The target was a bacterial GIY-YIG domain-containing protein.

Target sequence: MERGGCTYIMTNTFNNVYYIGVTSDLYSRVLEHKEKRYPTSFTSKYNCTKLVYFVFYPTIEEAIGDEKRLKKWNRDWKIKLIGDQNPKWIDLFDENL

Starting nanobody, numbered sequentially along the chain: EVQLVESGGGVVQPGRSLRLSCAASGFDIIFRGMHWVRQAPGKGLEWIGWIYTLGSTYYNPSLKSLVTISRDDSTNTLYLQMNSLRAEDTAIYYCARQKPFSYDGYFDYWGKGTLVTVSS

All structures and binding outcomes here were predicted by computation, and none was measured.

## Variant 1: Y52L/L54W/Y58N

Three swaps altered the binder's CDR2, where Y52 had rested against target Y57 and P58, L54 against target D66, L70 and W73, and Y58 against target P58. The variant ranked worse than the starting design, which remained the reference. It could not be placed reliably on the target, so its contacts were unknown. Removing two aromatic rings while enlarging position 54 may have spoiled the loop's fit.

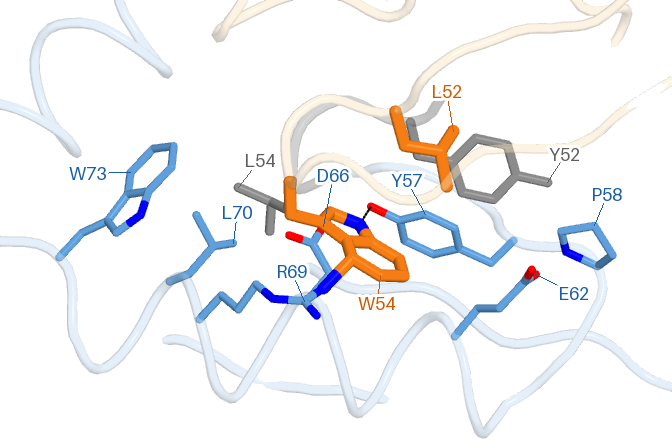
L54W and Y52L near target Y57, P58, D66 and W73, with old side chains gray, new ones orange and target residues blue. Each close-up shows one of several predicted models, with close polar atoms joined by dashes; the discussion ignores those that don't recur across predictions.

## Variant 2: R32W/F101N

In CDR1, R32 had touched target Q85 and held target D84 through a salt bridge and a hydrogen bond to its backbone. In CDR3, F101 had nestled among target Y53, F54, Q85, N86 and L92. Predicted binding was about the same, and the swaps were not kept.

W32 still touched target Q85. N101 hydrogen-bonded to the backbones of target F54 and Q85, and through its own backbone to target N96. These bonds may have offset the lost salt bridge and phenyl ring.

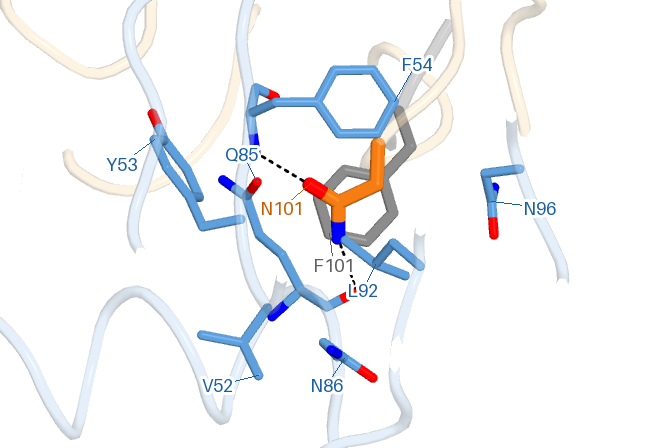
F101N among target F54, Q85, L92 and N96.

## Variant 3: F31H/Y103N

Binder F31 had lain against target W73, K80, L81 and D84, its backbone bonded to target Q85, while Y103 in CDR3 had met target F56. The pair was predicted to bind worse. No dependable pose emerged, but smaller, more polar side chains plausibly covered these largely nonpolar patches less well.

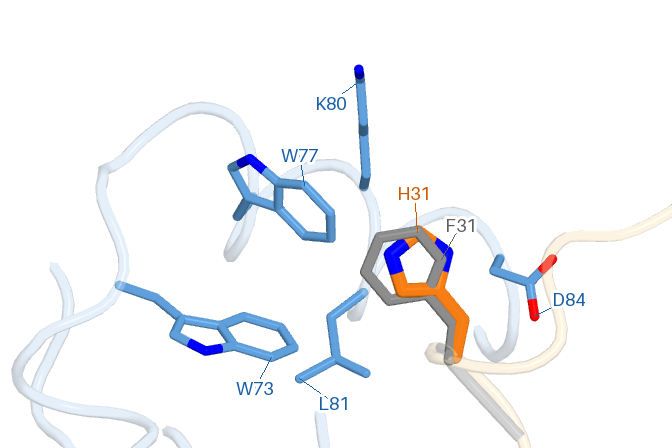
F31H beside target W73, K80, L81 and D84, with the variant laid onto the reference pose.

## Variant 4: T53L/F101V

T53 in CDR2 had only grazed target Y53, L81 and Q85, whereas binder F101 had filled the site around target F54 and L92. This variant ranked worse, and its placement was uncertain. Valine offers neither phenylalanine's broad ring nor asparagine's side-chain hydrogen bonds, a possible explanation, though T53L could also have contributed.

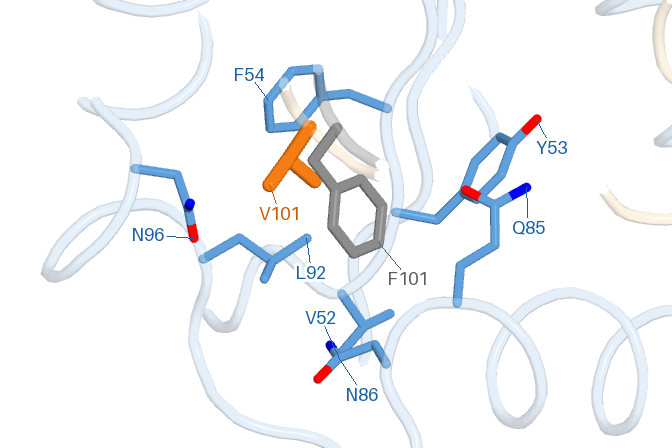
F101V with target Y53, F54, Q85 and L92.

## Variant 5: Y52W/Y58W

Two CDR2 tyrosines became tryptophans. Both had contacted target P58, and binder Y52 had also reached target Y57. The ranking was essentially unchanged, so the reference stood.

W52 lay against target V55 and Y57, hydrogen-bonding to the latter, and W58 spread over target Y57, P58 and E62. Binder R32 lost its bond to the target D84 backbone. Larger rings apparently fitted here without net benefit.

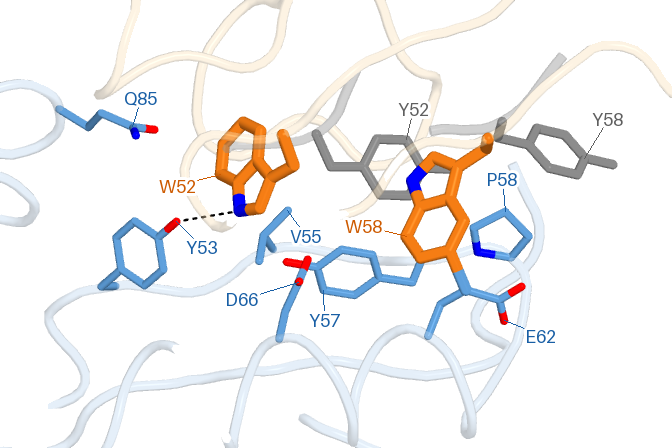
Y52W and Y58W alongside target V55, Y57, P58 and E62.

## Variant 6: L54A/F101G/Y103I

These swaps shrank three binder side chains: L54 by target L70 and W73, F101 by target F54 and L92, and Y103 by target F56. The result was predicted to bind worse. Its contacts could not be assigned, but stripping surface from two loops at once probably left too little against the target.

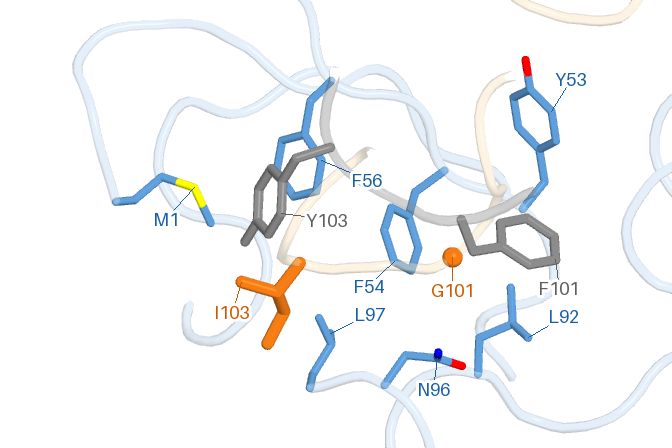
F101G and Y103I near target Y53, F54, F56 and L92.

## Variant 7: F27K/L54H/Y103L

F27 in CDR1 had made no lasting contact, while binder L54 had adjoined target D66, L70 and W73, and binder Y103 had leaned on target F56. The combination ranked worse and gave no trustworthy pose. Losing the ring at 103 may have mattered, as may a change in CDR1 shape, but the effects could not be separated.

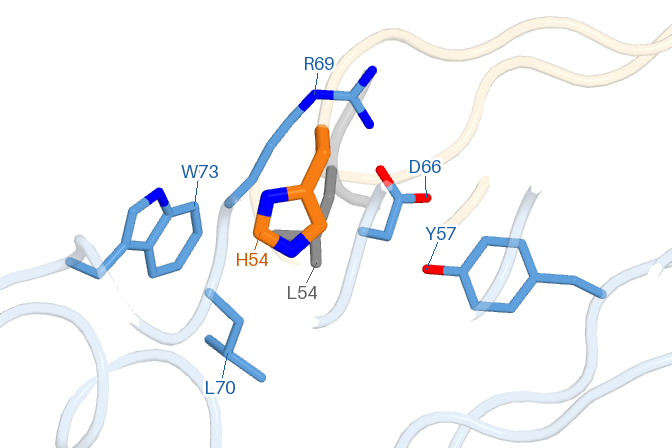
L54H near target D66, R69, L70 and W73, with the variant superimposed on the reference pose.

## Variant 8: F31K/W50I

Binder F31 had occupied the patch around target W73, K80 and L81, and W50 in CDR2 had merely brushed target F56. With both replaced, the nanobody was predicted to bind worse. Its position was unresolved, although a lysine would seem ill suited to a hydrophobic site bordered by the target's positive K80.

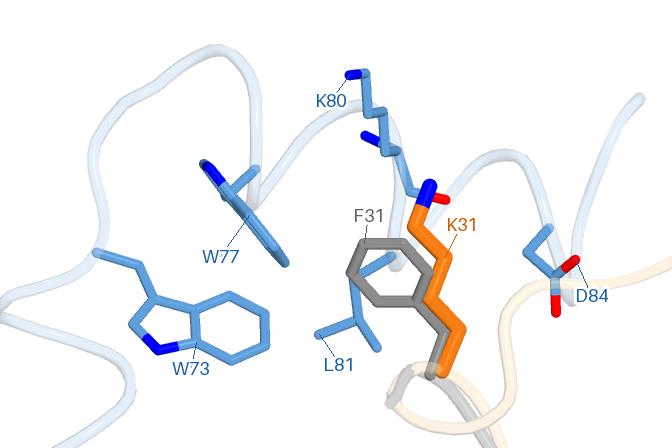
F31K beside target W73, K80, L81 and D84, with the variant overlaid on the reference pose.

## Variant 9: T53L/L54G

In the binder's CDR2, T53 had skimmed target Y53, L81 and Q85, and L54 had pressed against target D66, L70 and W73. The swaps ranked worse, with no convincing model of the complex. Glycine removes the side chain and loosens the backbone, either of which might have unsettled the loop.

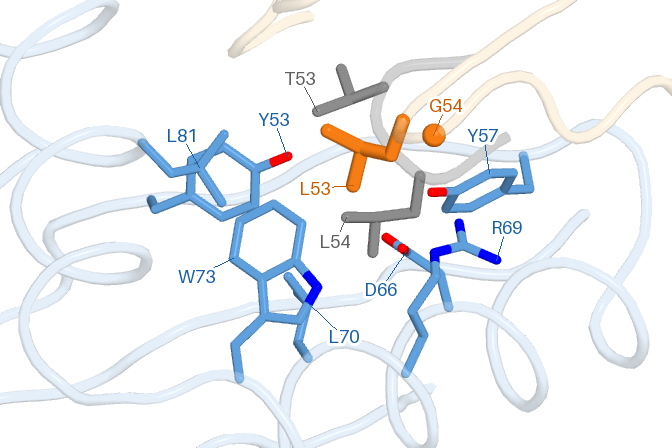
T53L and L54G facing target Y53, D66, L70, W73 and L81.

## Variant 10: F27W/Y103F

Both swaps preserved aromatic character, at binder F27, which had no regular partner, and binder Y103, which had touched target F56. Predicted binding was worse. No reliable contacts were available to explain this, and the missing hydroxyl at 103 could not be disentangled from the added bulk at 27.

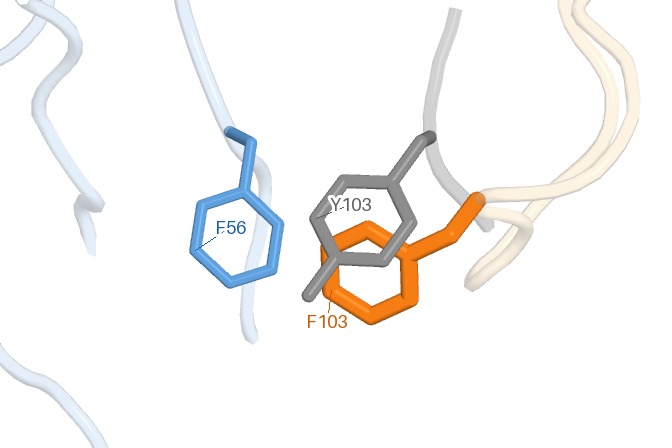
Y103F next to target F56.

## Variant 11: F27I/F31V

Two CDR1 rings gave way to branched aliphatic side chains. F27 had not consistently engaged the target, but F31 had contacted target W73, K80, L81 and D84. This variant ranked far worse and could not be positioned with confidence. All three replacements of F31 had now accompanied a decline, suggesting that its site favored a broad nonpolar ring, although none was tried alone.

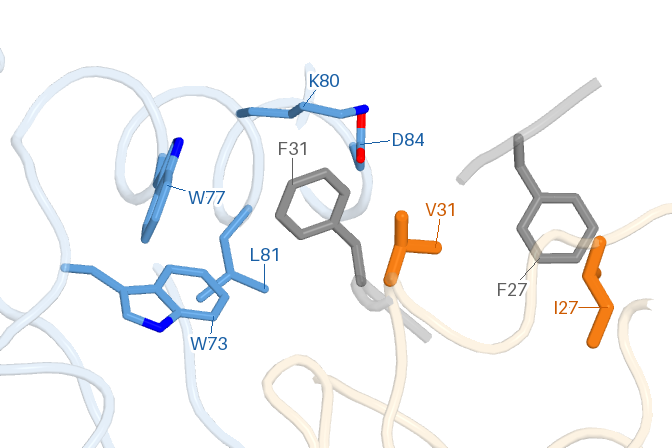
F31V and F27I, shown with target W73, W77, K80, L81 and D84.

## Variant 12: T53L/L54E/S56Y

In CDR2, T53 had made only glancing contacts, L54 had sat against target D66, L70 and W73, and S56 had hydrogen-bonded to target D66 and R69. The variant was predicted to bind better and became the reference.

L53 and E54 both met target W73, and E54 also hydrogen-bonded to it and formed a salt bridge with target R69. Binder Y56 and W50 settled against target Y57, while binder Y52 gained hydrogen bonds to target Y53 and Q85. The loop seemed to combine charge pairing with fresh nonpolar contact. T53L had also appeared in two worse variants, so its value probably depended on the accompanying swaps.

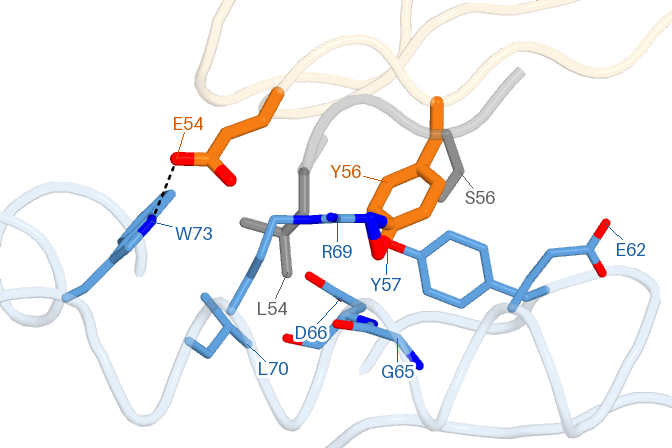
L54E and S56Y among target Y57, D66, R69 and W73.

## Variant 13: R32W/F101N

The swaps of variant 2 returned on the new reference. Here binder R32 had touched target Q85 and bonded to the target D84 backbone, without the earlier salt bridge, and binder F101 had retained its site around target F54 and L92. The pair ranked better and was carried forward.

W32 lay across target D84 and Q85. N101 again bonded to the target F54 and Q85 backbones and to target N96. Binder Y103 gained contact with target F54, while binder I30 and F31 lost target W77, and F31 also lost target D84. Arginine may have been cheaper to replace once its salt bridge was gone, which illustrates why a neutral pair can merit retesting.

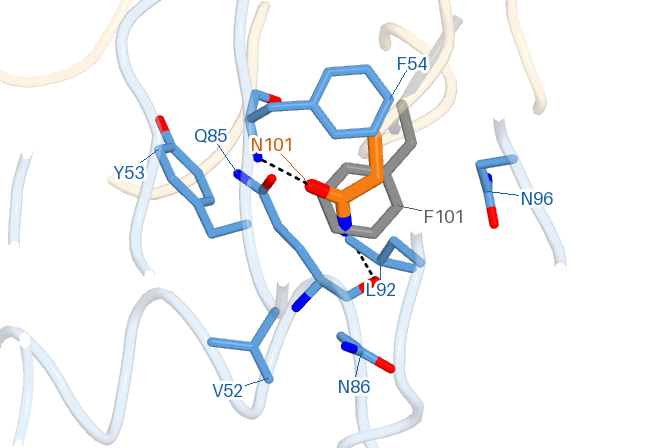
F101N surrounded by target Y53, F54, Q85, L92 and N96.

## Variant 14: I30F/G55D

Neither I30 in CDR1 nor G55 in CDR2 had a persistent target contact in the reference. Predicted binding improved, making this variant the next reference.

F30 reached target W73 and W77, and D55 formed a salt bridge with target R69. Binder E54 gave up its contacts with target W73, as binder W50 did with target M1. A ring beside two tryptophans and an acid beside an arginine likely outweighed those losses, though neither swap was isolated.

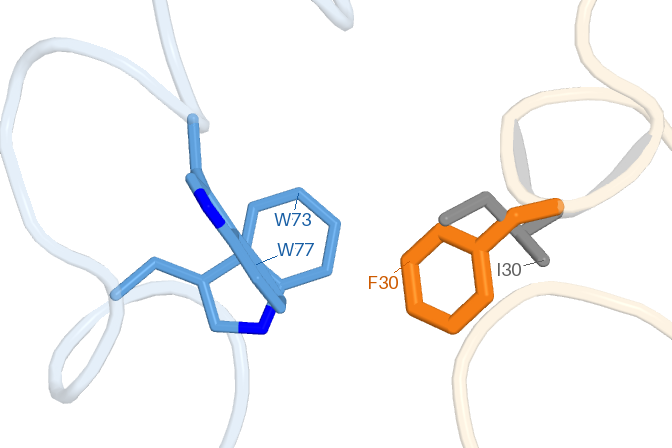
I30F beside target W73 and W77.

## Variant 15: D104P/Y106S

D104 and Y106, both in CDR3, had lacked stable partners on the target. The variant ranked about level with the reference and was set aside. P104 touched target F56, but the backbone of binder Y103 lost a hydrogen bond to target R3, perhaps an even trade. S106 remained uninvolved.

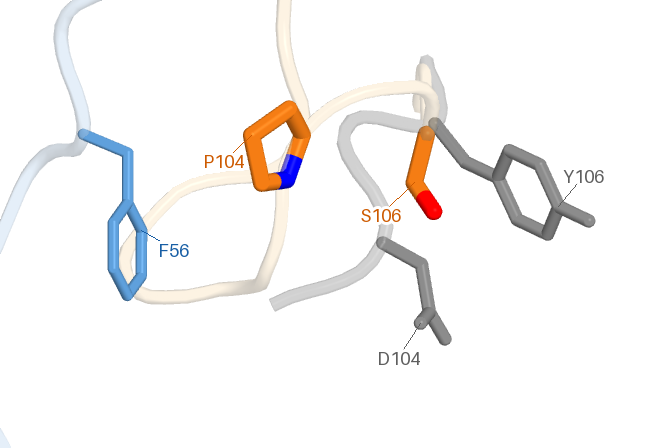
D104P and Y106S with target F56, the old binder laid onto the new pose.

## Variant 16: Y58N/Y106S

Binder Y58 had rested on target P58, while binder Y106 had made no sustained contact. Predicted binding hardly changed, and the reference was retained.

N58 only brushed target P58 and E62. Binder Y103 gained contact with target L26, but the binder's backbone bonds from N101 to target N96 and from Y103 to target R3 disappeared. The rings at 58 and 106 appeared dispensable in this setting.

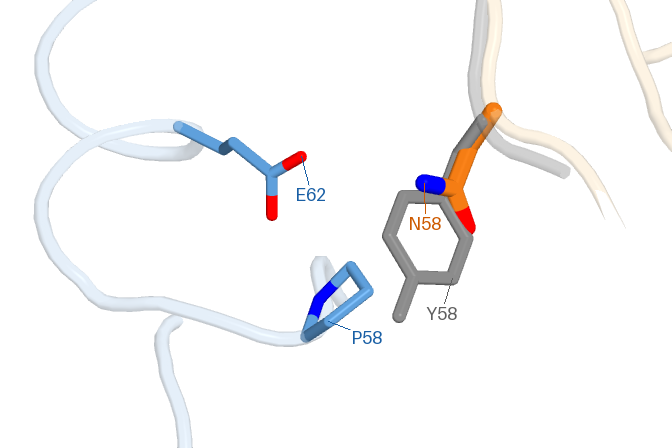
Y58N near target P58 and E62.

## The final design

Variant 14 was the best overall, carrying I30F/R32W/T53L/L54E/G55D/S56Y/F101N. It ranked far better than the start, and its interface was predicted with confidence.

Final sequence: EVQLVESGGGVVQPGRSLRLSCAASGFDIFFWGMHWVRQAPGKGLEWIGWIYLEDYTYYNPSLKSLVTISRDDSTNTLYLQMNSLRAEDTAIYYCARQKPNSYDGYFDYWGKGTLVTVSS

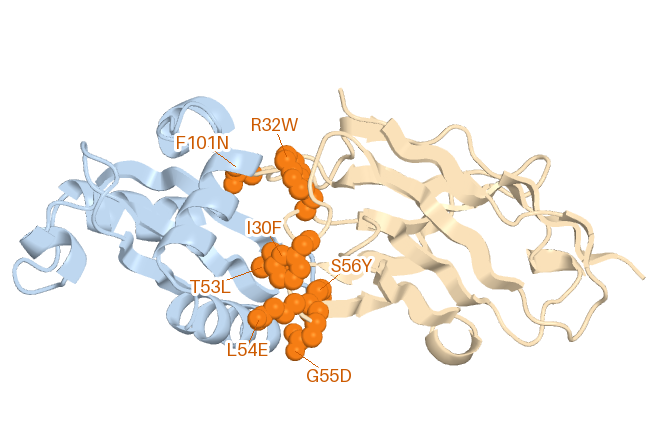
The final complex, with the target pale blue, the binder pale orange and side chains that differ from the start as orange spheres.

## What the predictions favored

In CDR1, the predictions favored aromatic side chains along the target's helical surface: F30 at target W73 and W77, F31 at target W73, K80 and L81, and W32 at target D84 and Q85.

In CDR2, they favored nonpolar L53 against target W73 and an acid within reach of target R69, supplied first by E54 and finally by D55. The rings of binder W50 and Y56 met target Y57. Tyrosines also provided hydrogen bonds, from Y52 to target Y53 and Q85 and from Y56 to target E62.

In CDR3, the preferred arrangement placed P100 against target Q85, an asparagine at 101 bonding to target backbone, and Y103 against target R3, F56 and L97.

The changes to avoid, judged only from combined swaps, were replacing binder F27, F31 or Y103, putting valine or glycine at 101, and putting tryptophan, histidine, alanine or glycine at 54. Larger rings at 52 and 58, and the swaps at 104 and 106, brought no predicted gain.